The site on ribonuclease P/MRP protein subunit POP5, from Neopterygii, posed a problem of mixed chemistry. Its helices and adjoining strands presented aliphatic and aromatic side chains among lysines, arginines and hydrogen-bonding groups, and covering such a surface takes water away from both kinds of residue. The binder was a 70-residue minibinder that met it with two helices. All structures and outcomes here came from computational predictions evaluated at the interface, and none was measured.

Target sequence: MVRFKSRYLLCEVCVSNPSDLRLLDERAVFFAVKAAVSRAHGDYGTALIGMCFSVKYLNAHTGVVFLRCRKSHYRMLWSALPFISSLESRGQRVPCFFNCLHVGGTIRTCQKFLIRYNTQQLHRLLPRCRSDSELVGYVGFHRAKLHCCRFVVQ

Starting binder: GEDEDEDEEILRISNELMDFMYEIIEEIEEMIEETSSSSDREALEEIIESIRAVIEDLEAFEDLIDEEDQ

Predicted starting complex, target first:
């Protein structure tokens, strides 16, 4: 069944301008990661991940990116991500960085992490806004917080 | 076994989080009905879309797991 063991990297793409997230597509992410591997590890590293590296999932509304590679290559992939400072989509350069949230051996363990991550973000905000008028403030603050957290670009 | 029990627990927790997020959306939809400002309504609608996007992430992982199994 499994020819090679895989590793999965659960990441967020953080952009300076929130509207730029909608420019993300899987092809842009794929080439940005491959370019980063080339810069960090040369043609040898690029050749090693070229057949097994894939972008399993991208949500351009949240910036969530789910990457798959061989178990033996994940440190090479992971260590290259900090070299990404932009990606190109539709002829536009999008300044960004990748925040690797979790590395897992299965999709299920990455899912467990994502659930905890989103629950933690919500729980930190919810106790502060329990009335209807506070809910409007809470919801507005929560939206700004989600975008700012994903924007840990200073 | 225990692996299946843990998978079922993960699914239950994911569903609970999504149910809570749907409750938040319902409360925002009520605010939209009461709000007379078009700029406030638009801002509330954007927040709903942001919450729906997170729900999309949570739902997508079950699809990804099913695809890997087949």
């Amino acid at each position: 069944m499994v020819r090679f063991k895989s590793r999965y990297l659960l990441c967020e793409v953080c952009v300076s301008n929130p509207s730029d997230l909608r420019l993300l597509d899987e092809r842009a992410v794929f080439f940005a990661v491959k370019a980063a591997v080339s810069r960090a590890h040369g043609d040898y590293g690029t050749a090693l991940i070229g057949m097994c590296f894939s972008v399993k999932y991208l949500n351009a509304h949240t910036g969530v990116v789910f990457l798959r590679c061989r178990k033996s290559h994940y440190r090479m992939l992971w260590s290259a991500l900090p070299f990404i400072s932009s990606l190109e989509s539709r002829g536009q350069r999008v300044p960004c960085f990748f925040n690797c949230l979790h590395v897992g051996g299965t999709i299920r363990t990455c899912q467990k992490f994502l659930i905890r991550y989103n629950t933690q973000q919500l729980h930190r905000l919810l106790p502060r806004c329990r009335s209807d008028s506070e809910l409007v403030g809470y919801v507005g603050f929560h939206r700004a917080k989600l975008h700012c957290c994903r924007f840990v670009v200073q | 076994g225990e692996d299946e029990d843990e998978d079922e627990e993960i699914l239950r927790i994911s569903n609970e989080l999504m149910d809570f997020m749907y409750e938040i959306i319902e409360e925002i939809e009520e605010m939209i009905e009461e709000t007379s400002s078009s700029s406030d309504r638009e801002a509330l609608e954007e927040i709903i879309e942001s919450i729906r996007a997170v729900i999309e992430d949570l739902e997508a992982f079950e699809d990804l797991i099913d695809e890997e199994d087949q």

Each design was made from the parent, the best binder up to that point, and compared with it. Substituted residues belong to the binder, and their contact partners to the target.

## Design 1: Ile10 and Ala53

The first design combined p.Ile10Trp and p.Ala53Tyr. Ile10 had rested on target Gln111 and Lys112, while Ala53 touched His61 and made a backbone hydrogen bond to Asn59. Predicted affinity decreased. Trp10 lay against Arg108, Lys112 and Ile115, and Tyr53 added a hydrogen bond to His61. The extra bulk may have fitted poorly, but the contacts gave no clear explanation.

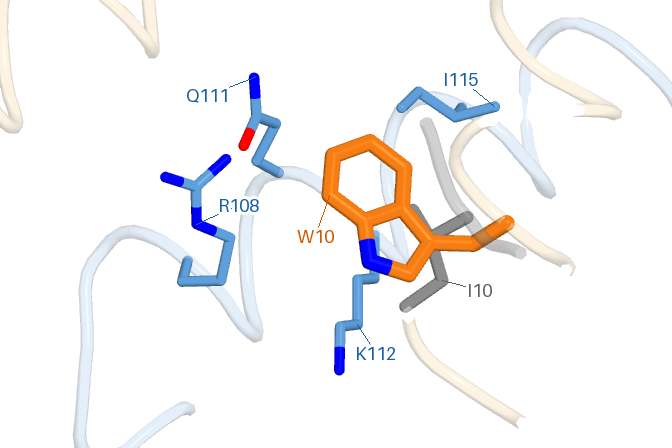
Binder p.Ile10Trp, with the old side chain overlaid in gray, the new one in orange, and target Arg108, Gln111, Lys112 and Ile115 in blue. Dashes in these pictures mark polar contacts in a single prediction; only those that persist from model to model count as bonds in the text.

## Design 2: Asp7 and Leu11

Next came p.Asp7Asn and p.Leu11Ser. Asp7 had formed a salt bridge with target Arg108, whereas Leu11 had no consistent partner. This was a better predicted binder and became the parent. Asn7 still leaned on Arg108 without the salt bridge, and Ser11 grazed it. Binder Ile13 and Phe20 gained contacts with target Val153 and Lys145, respectively, so the first helix may have settled more favorably. Neither substitution could be credited alone.

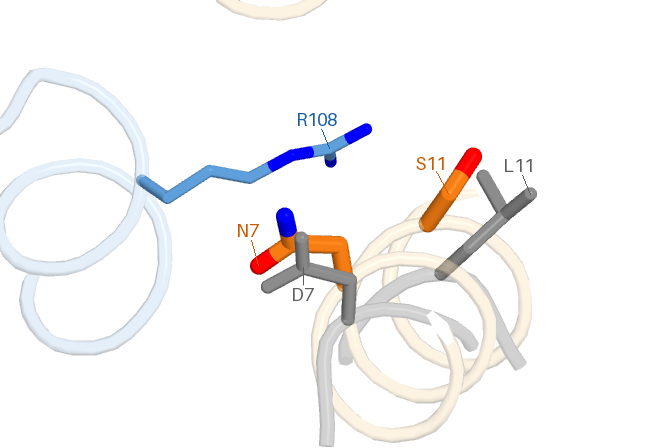
Binder p.Asp7Asn and p.Leu11Ser beside target Arg108.

## Design 3: Glu6 and Ile65

Here p.Glu6Ile replaced a salt-bridge partner of target Lys112, and p.Ile65Thr a residue lying against Ile107, Arg108 and Gln111. The modelled interaction got weaker. Ile6 found no lasting contact, Thr65 hydrogen-bonded to Arg108 but left Gln111, and binder Phe61 lost target Ile107. Either the missing charge pair or the thinner nonpolar packing could have been responsible.

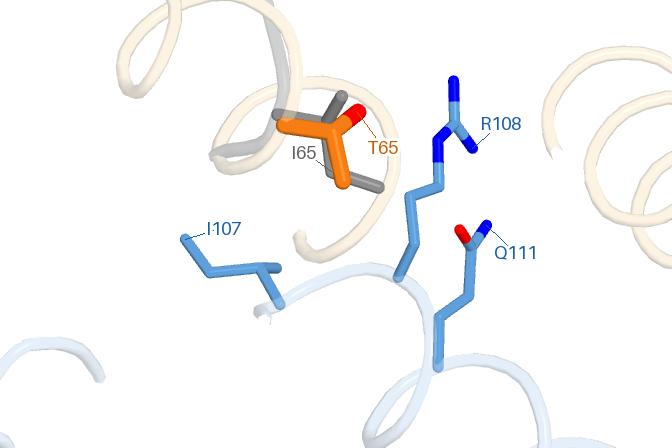
Binder p.Ile65Thr with target Ile107, Arg108 and Gln111.

## Design 4: Phe20 and Leu44

This design paired p.Phe20Ser with p.Leu44Asn. Phe20 had sat among target Leu122, His142, Lys145, Leu146 and Phe151, and Leu44 against Leu135. Predicted affinity hardly moved, and the parent stayed. Ser20 only brushed the surface, while Asn44 hydrogen-bonded to the Arg130 backbone. New contacts around that residue may have compensated, or the ring contributed little.

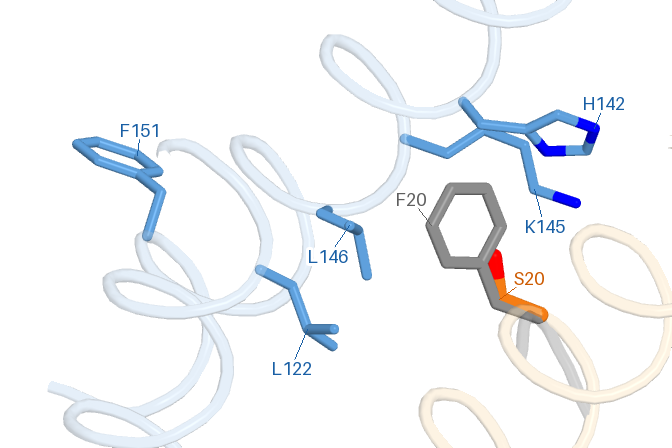
Binder p.Phe20Ser with target Leu122, His142, Lys145, Leu146 and Phe151.

## Design 5: Phe20

Made alone, p.Phe20Leu removed the same ring from its seat between target Leu122, Phe151 and their neighbors. The design came out about level in the prediction. Leu20 kept only His142, suggesting that the ring's broad contact was worth less than it looked.

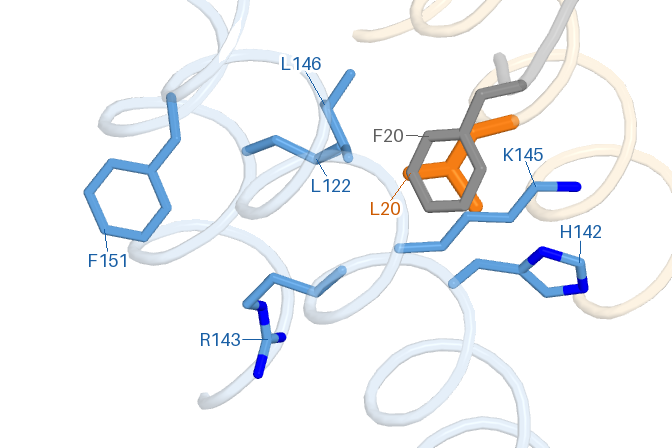
Binder p.Phe20Leu near target Leu122, His142, Leu146 and Phe151.

## Design 6: Ser50 and Asp57

On the second helix, p.Ser50Val accompanied p.Asp57Phe. Ser50 had touched target Leu125, and Asp57 had hydrogen-bonded to target Tyr57, Asn59 and Thr62. The pair was computed to be strongly unfavorable. Val50 skimmed Leu146, while Phe57 lay against target Leu10, Tyr57, Val64 and Leu114. A phenyl ring cannot replace a carboxylate's hydrogen bonds, which was the likeliest cost, although that substitution was not isolated.

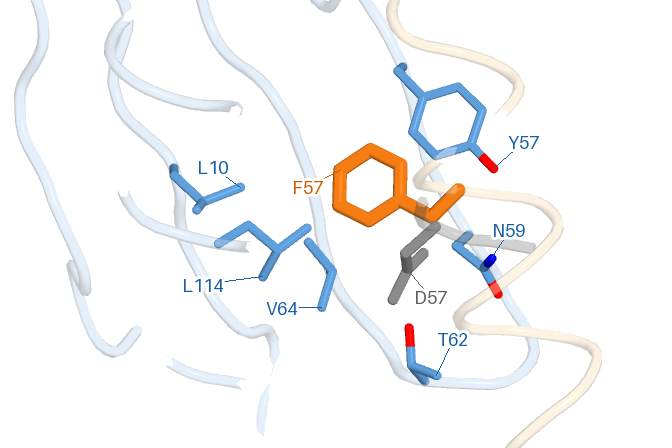
Binder p.Asp57Phe among target Leu10, Tyr57, Asn59, Thr62, Val64 and Leu114.

## Design 7: Leu17 and Ile24

The substitutions were p.Leu17His and p.Ile24Tyr. Leu17 had contacted target Ile115 and Phe151, and Ile24 had met Tyr138 through packing and a backbone hydrogen bond. The result was a poorer predicted binder. The pose shifted, with His17 retaining only Ile115 and Tyr24 moving to Leu126. More polar, rigid side chains perhaps suited this nonpolar stretch less well.

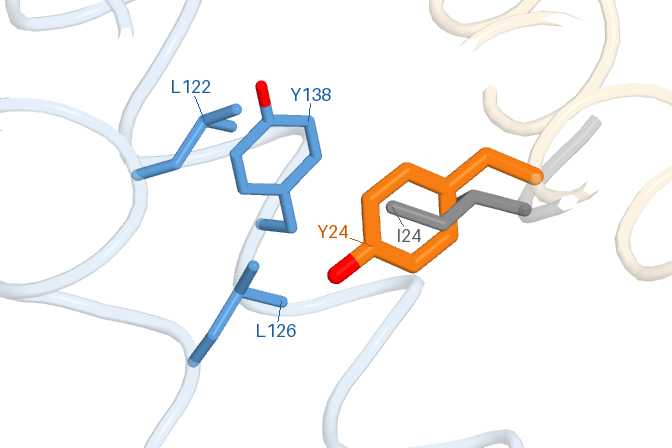
Binder p.Ile24Tyr with target Leu122, Leu126 and Tyr138.

## Design 8: Leu58 and Phe61

This design carried p.Leu58Lys and p.Phe61Tyr. Leu58 had rested on target Ile115, and Phe61 in a pocket of target Tyr57, Phe66, Ile107, Cys110, Gln111 and Leu114. Predicted affinity decreased sharply. The binder could not be placed reliably, leaving its new contacts unknown. Burying a charge, a hydroxyl or both in largely nonpolar surroundings was plausibly too costly.

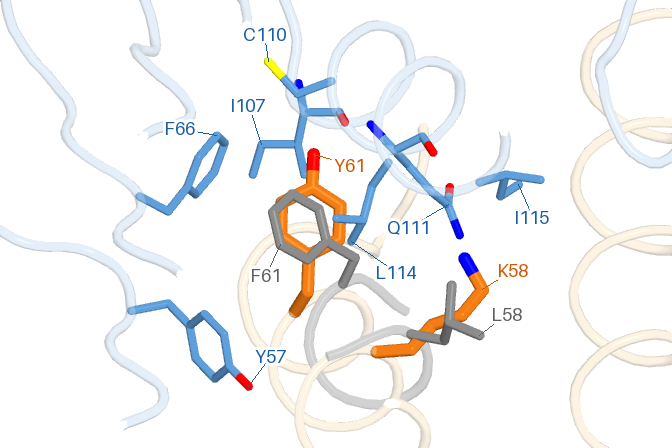
Binder p.Leu58Lys and p.Phe61Tyr overlaid on the parent's pose, near target Phe66, Ile107, Leu114 and Ile115.

## Design 9: Phe20 and Val54

Both p.Phe20Tyr and p.Val54Thr introduced hydroxyls, the first on the ring beside target His142, the second where valine had touched Asn118. The modelled interaction was essentially unchanged. Tyr20 hydrogen-bonded to His142 and Thr54 stayed on Asn118. The new bonding may merely have repaid the cost of displacing water.

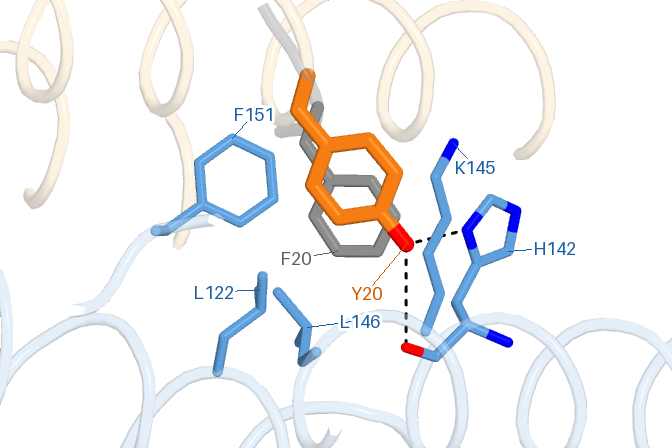
Binder p.Phe20Tyr with target Leu122, His142, Lys145, Leu146 and Phe151.

## Design 10: Ile24 and Leu44

With p.Ile24Leu and p.Leu44Phe, the residues facing target Tyr138 and Leu135 changed shape. The pair was computed to be roughly neutral. Leu24 touched Tyr138 and His142, and Phe44 remained on Leu135, so these hydrophobic replacements apparently served about equally well.

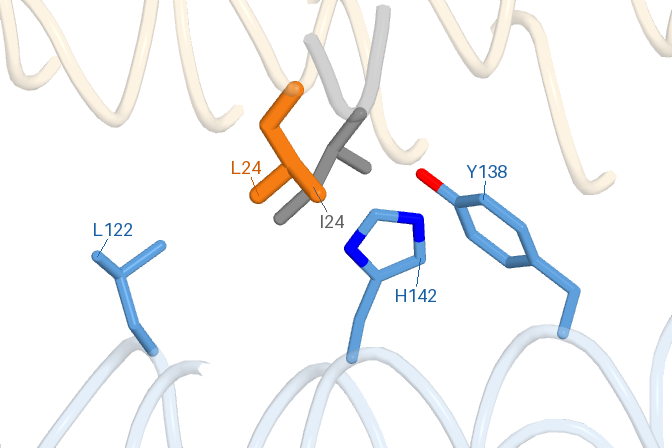
Binder p.Ile24Leu beside target Leu122, Tyr138 and His142.

## Design 11: Phe61

The single substitution p.Phe61Asn put a small amide in place of the ring lodged among target Phe66, Ile107 and Leu114. It came out far behind in the prediction, and no trustworthy binding arrangement emerged. This isolated the importance of Phe61, probably because asparagine was too short and polar to fill the pocket.

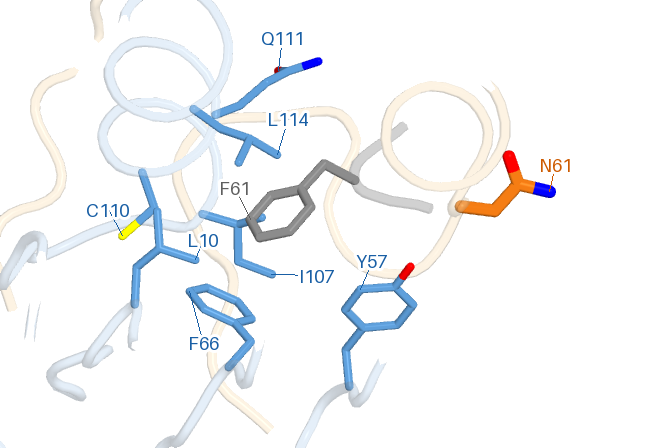
Binder p.Phe61Asn overlaid on the parent's pose, with target Tyr57, Phe66, Ile107, Cys110 and Leu114.

## Design 12: Val54

In p.Val54Met, the valine against target Asn118 gave way to a longer, flexible side chain. Predicted affinity increased, and this design became the parent. Met54 kept Asn118 and reached Leu122, while binder Ile47 and Leu58 gained target Leu125 and Leu114, respectively. Nonpolar reach was the likely advantage, consistent with the lack of gain when the valine-sized threonine was present.

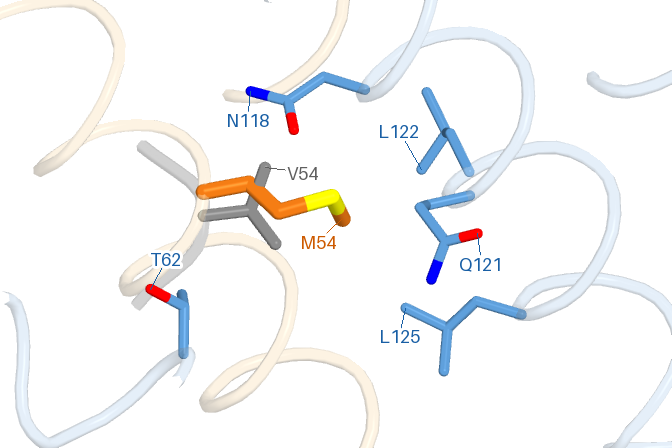
Binder p.Val54Met with target Thr62, Asn118, Gln121, Leu122 and Leu125.

## Design 13: Ile28 and Asp40

Next were p.Ile28Met and p.Asp40Arg. Ile28 had touched target Tyr138, and Asp40 had made no persistent contact. The prediction scarcely separated this design from the parent. Both new residues met Cys129, with Arg40 hydrogen-bonding to its backbone, but lost packing on target Leu125 may have offset this.

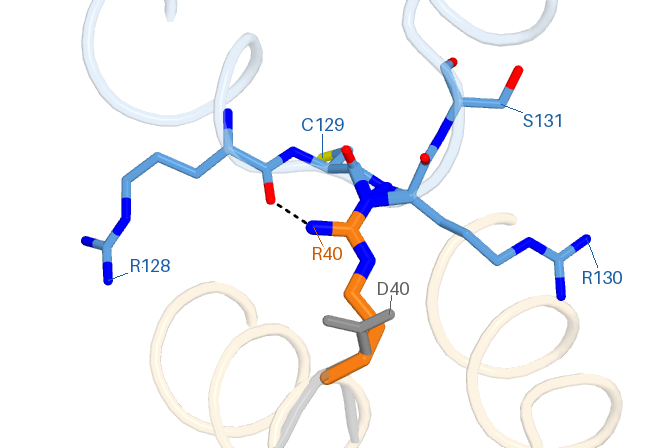
Binder p.Asp40Arg, with the parent superposed, beside target Arg128, Cys129, Arg130 and Ser131.

## Design 14: Glu27 and Leu64

This design joined p.Glu27Asn to p.Leu64Met. Glu27 had touched target Tyr138 and hydrogen-bonded to His142, while Leu64 lay on Phe66 and Ile107. Predicted affinity held about steady. Asn27 preserved the hydrogen bond, and Met64 additionally reached target Lys56 and Tyr57. Each seemed to do much the same job as its predecessor.

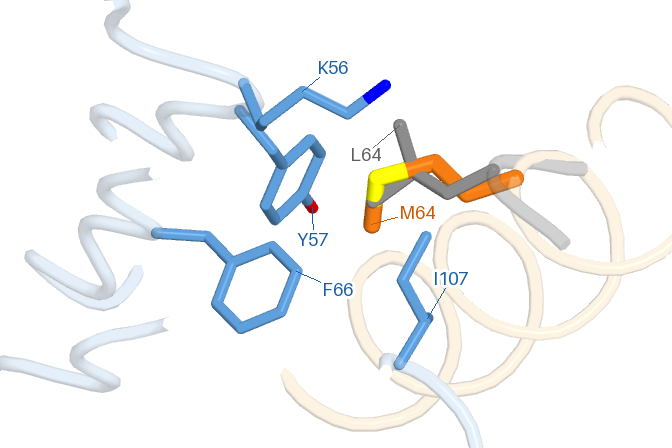
Binder p.Leu64Met against target Lys56, Tyr57, Phe66 and Ile107.

## Design 15: Glu6 and Glu27

Here p.Glu6Gln neutralized the salt-bridge partner of target Lys112, and p.Glu27Trp replaced the glutamate on Tyr138 and His142. The modelled interaction stayed about as strong. Gln6 just reached Gln154, and Trp27 turned to Glu134 and Leu135. The old polar contacts were probably dispensable, or balanced by the new packing.

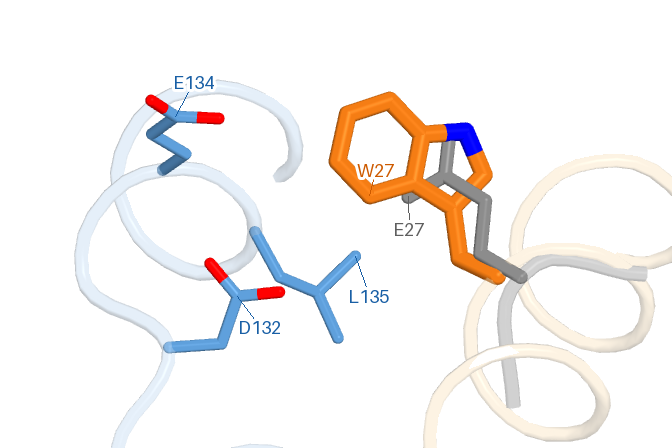
Binder p.Glu27Trp, with the parent superposed, near target Asp132, Glu134 and Leu135.

## Design 16: Ile13

The substitution p.Ile13Glu placed a charge where isoleucine had contacted target Ile115 and Val153. It gave a comparable predicted binder and was not kept. Glu13 formed a salt bridge with Lys112 as binder Glu6 lost its own, which looked like an exchange of partners without net benefit.

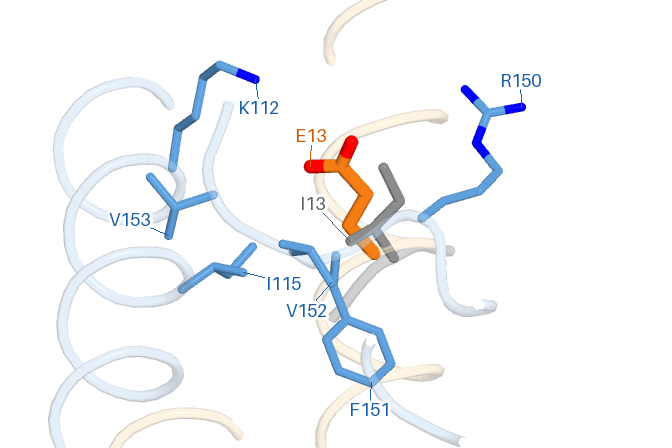
Binder p.Ile13Glu with target Lys112, Ile115, Phe151 and Val153.

## What the predictions favored

The best binder was design 12, which carried p.Asp7Asn, p.Leu11Ser and p.Val54Met and came out far ahead of the start in the prediction.

Final binder: GEDEDENEEISRISNELMDFMYEIIEEIEEMIEETSSSSDREALEEIIESIRAMIEDLEAFEDLIDEEDQ

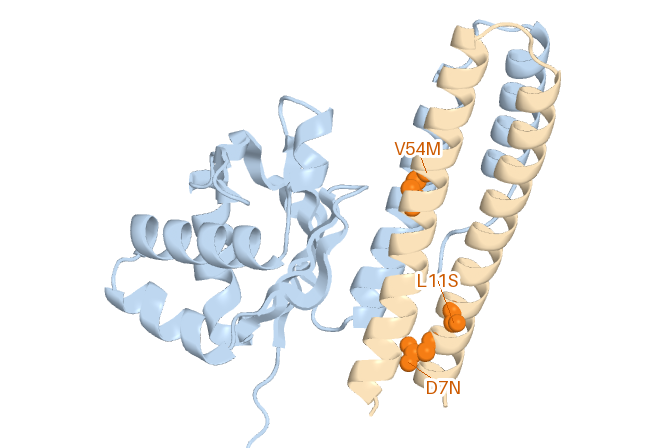
The final complex, with the target pale blue, the binder pale orange and the side chains that differ from the start as orange spheres.

The predictions favored a binder anchored through its second helix. They called most clearly for phenylalanine at position 61, in the pocket around target Phe66 and Leu114, and rewarded a long nonpolar methionine at 54 that reached target Leu122. Paired substitutions gave less direct support for keeping the hydrogen-bonding binder Asp57 and aliphatic residues at 10, 17, 24, 58 and 65, and for placing the neutral, polar Asn7 and Ser11 together near target Arg108.

Binder positions 13, 20, 27, 28, 40, 44 and 64 tolerated the replacements tried, and extra hydrogen bonds or salt bridges there brought no evident gain in predicted affinity. The changes to avoid, by these predictions, were adding polarity or charge at the binder's nonpolar 58 and 61, and covering the polar patch of target Tyr57, Asn59 and Thr62 with a hydrophobic ring.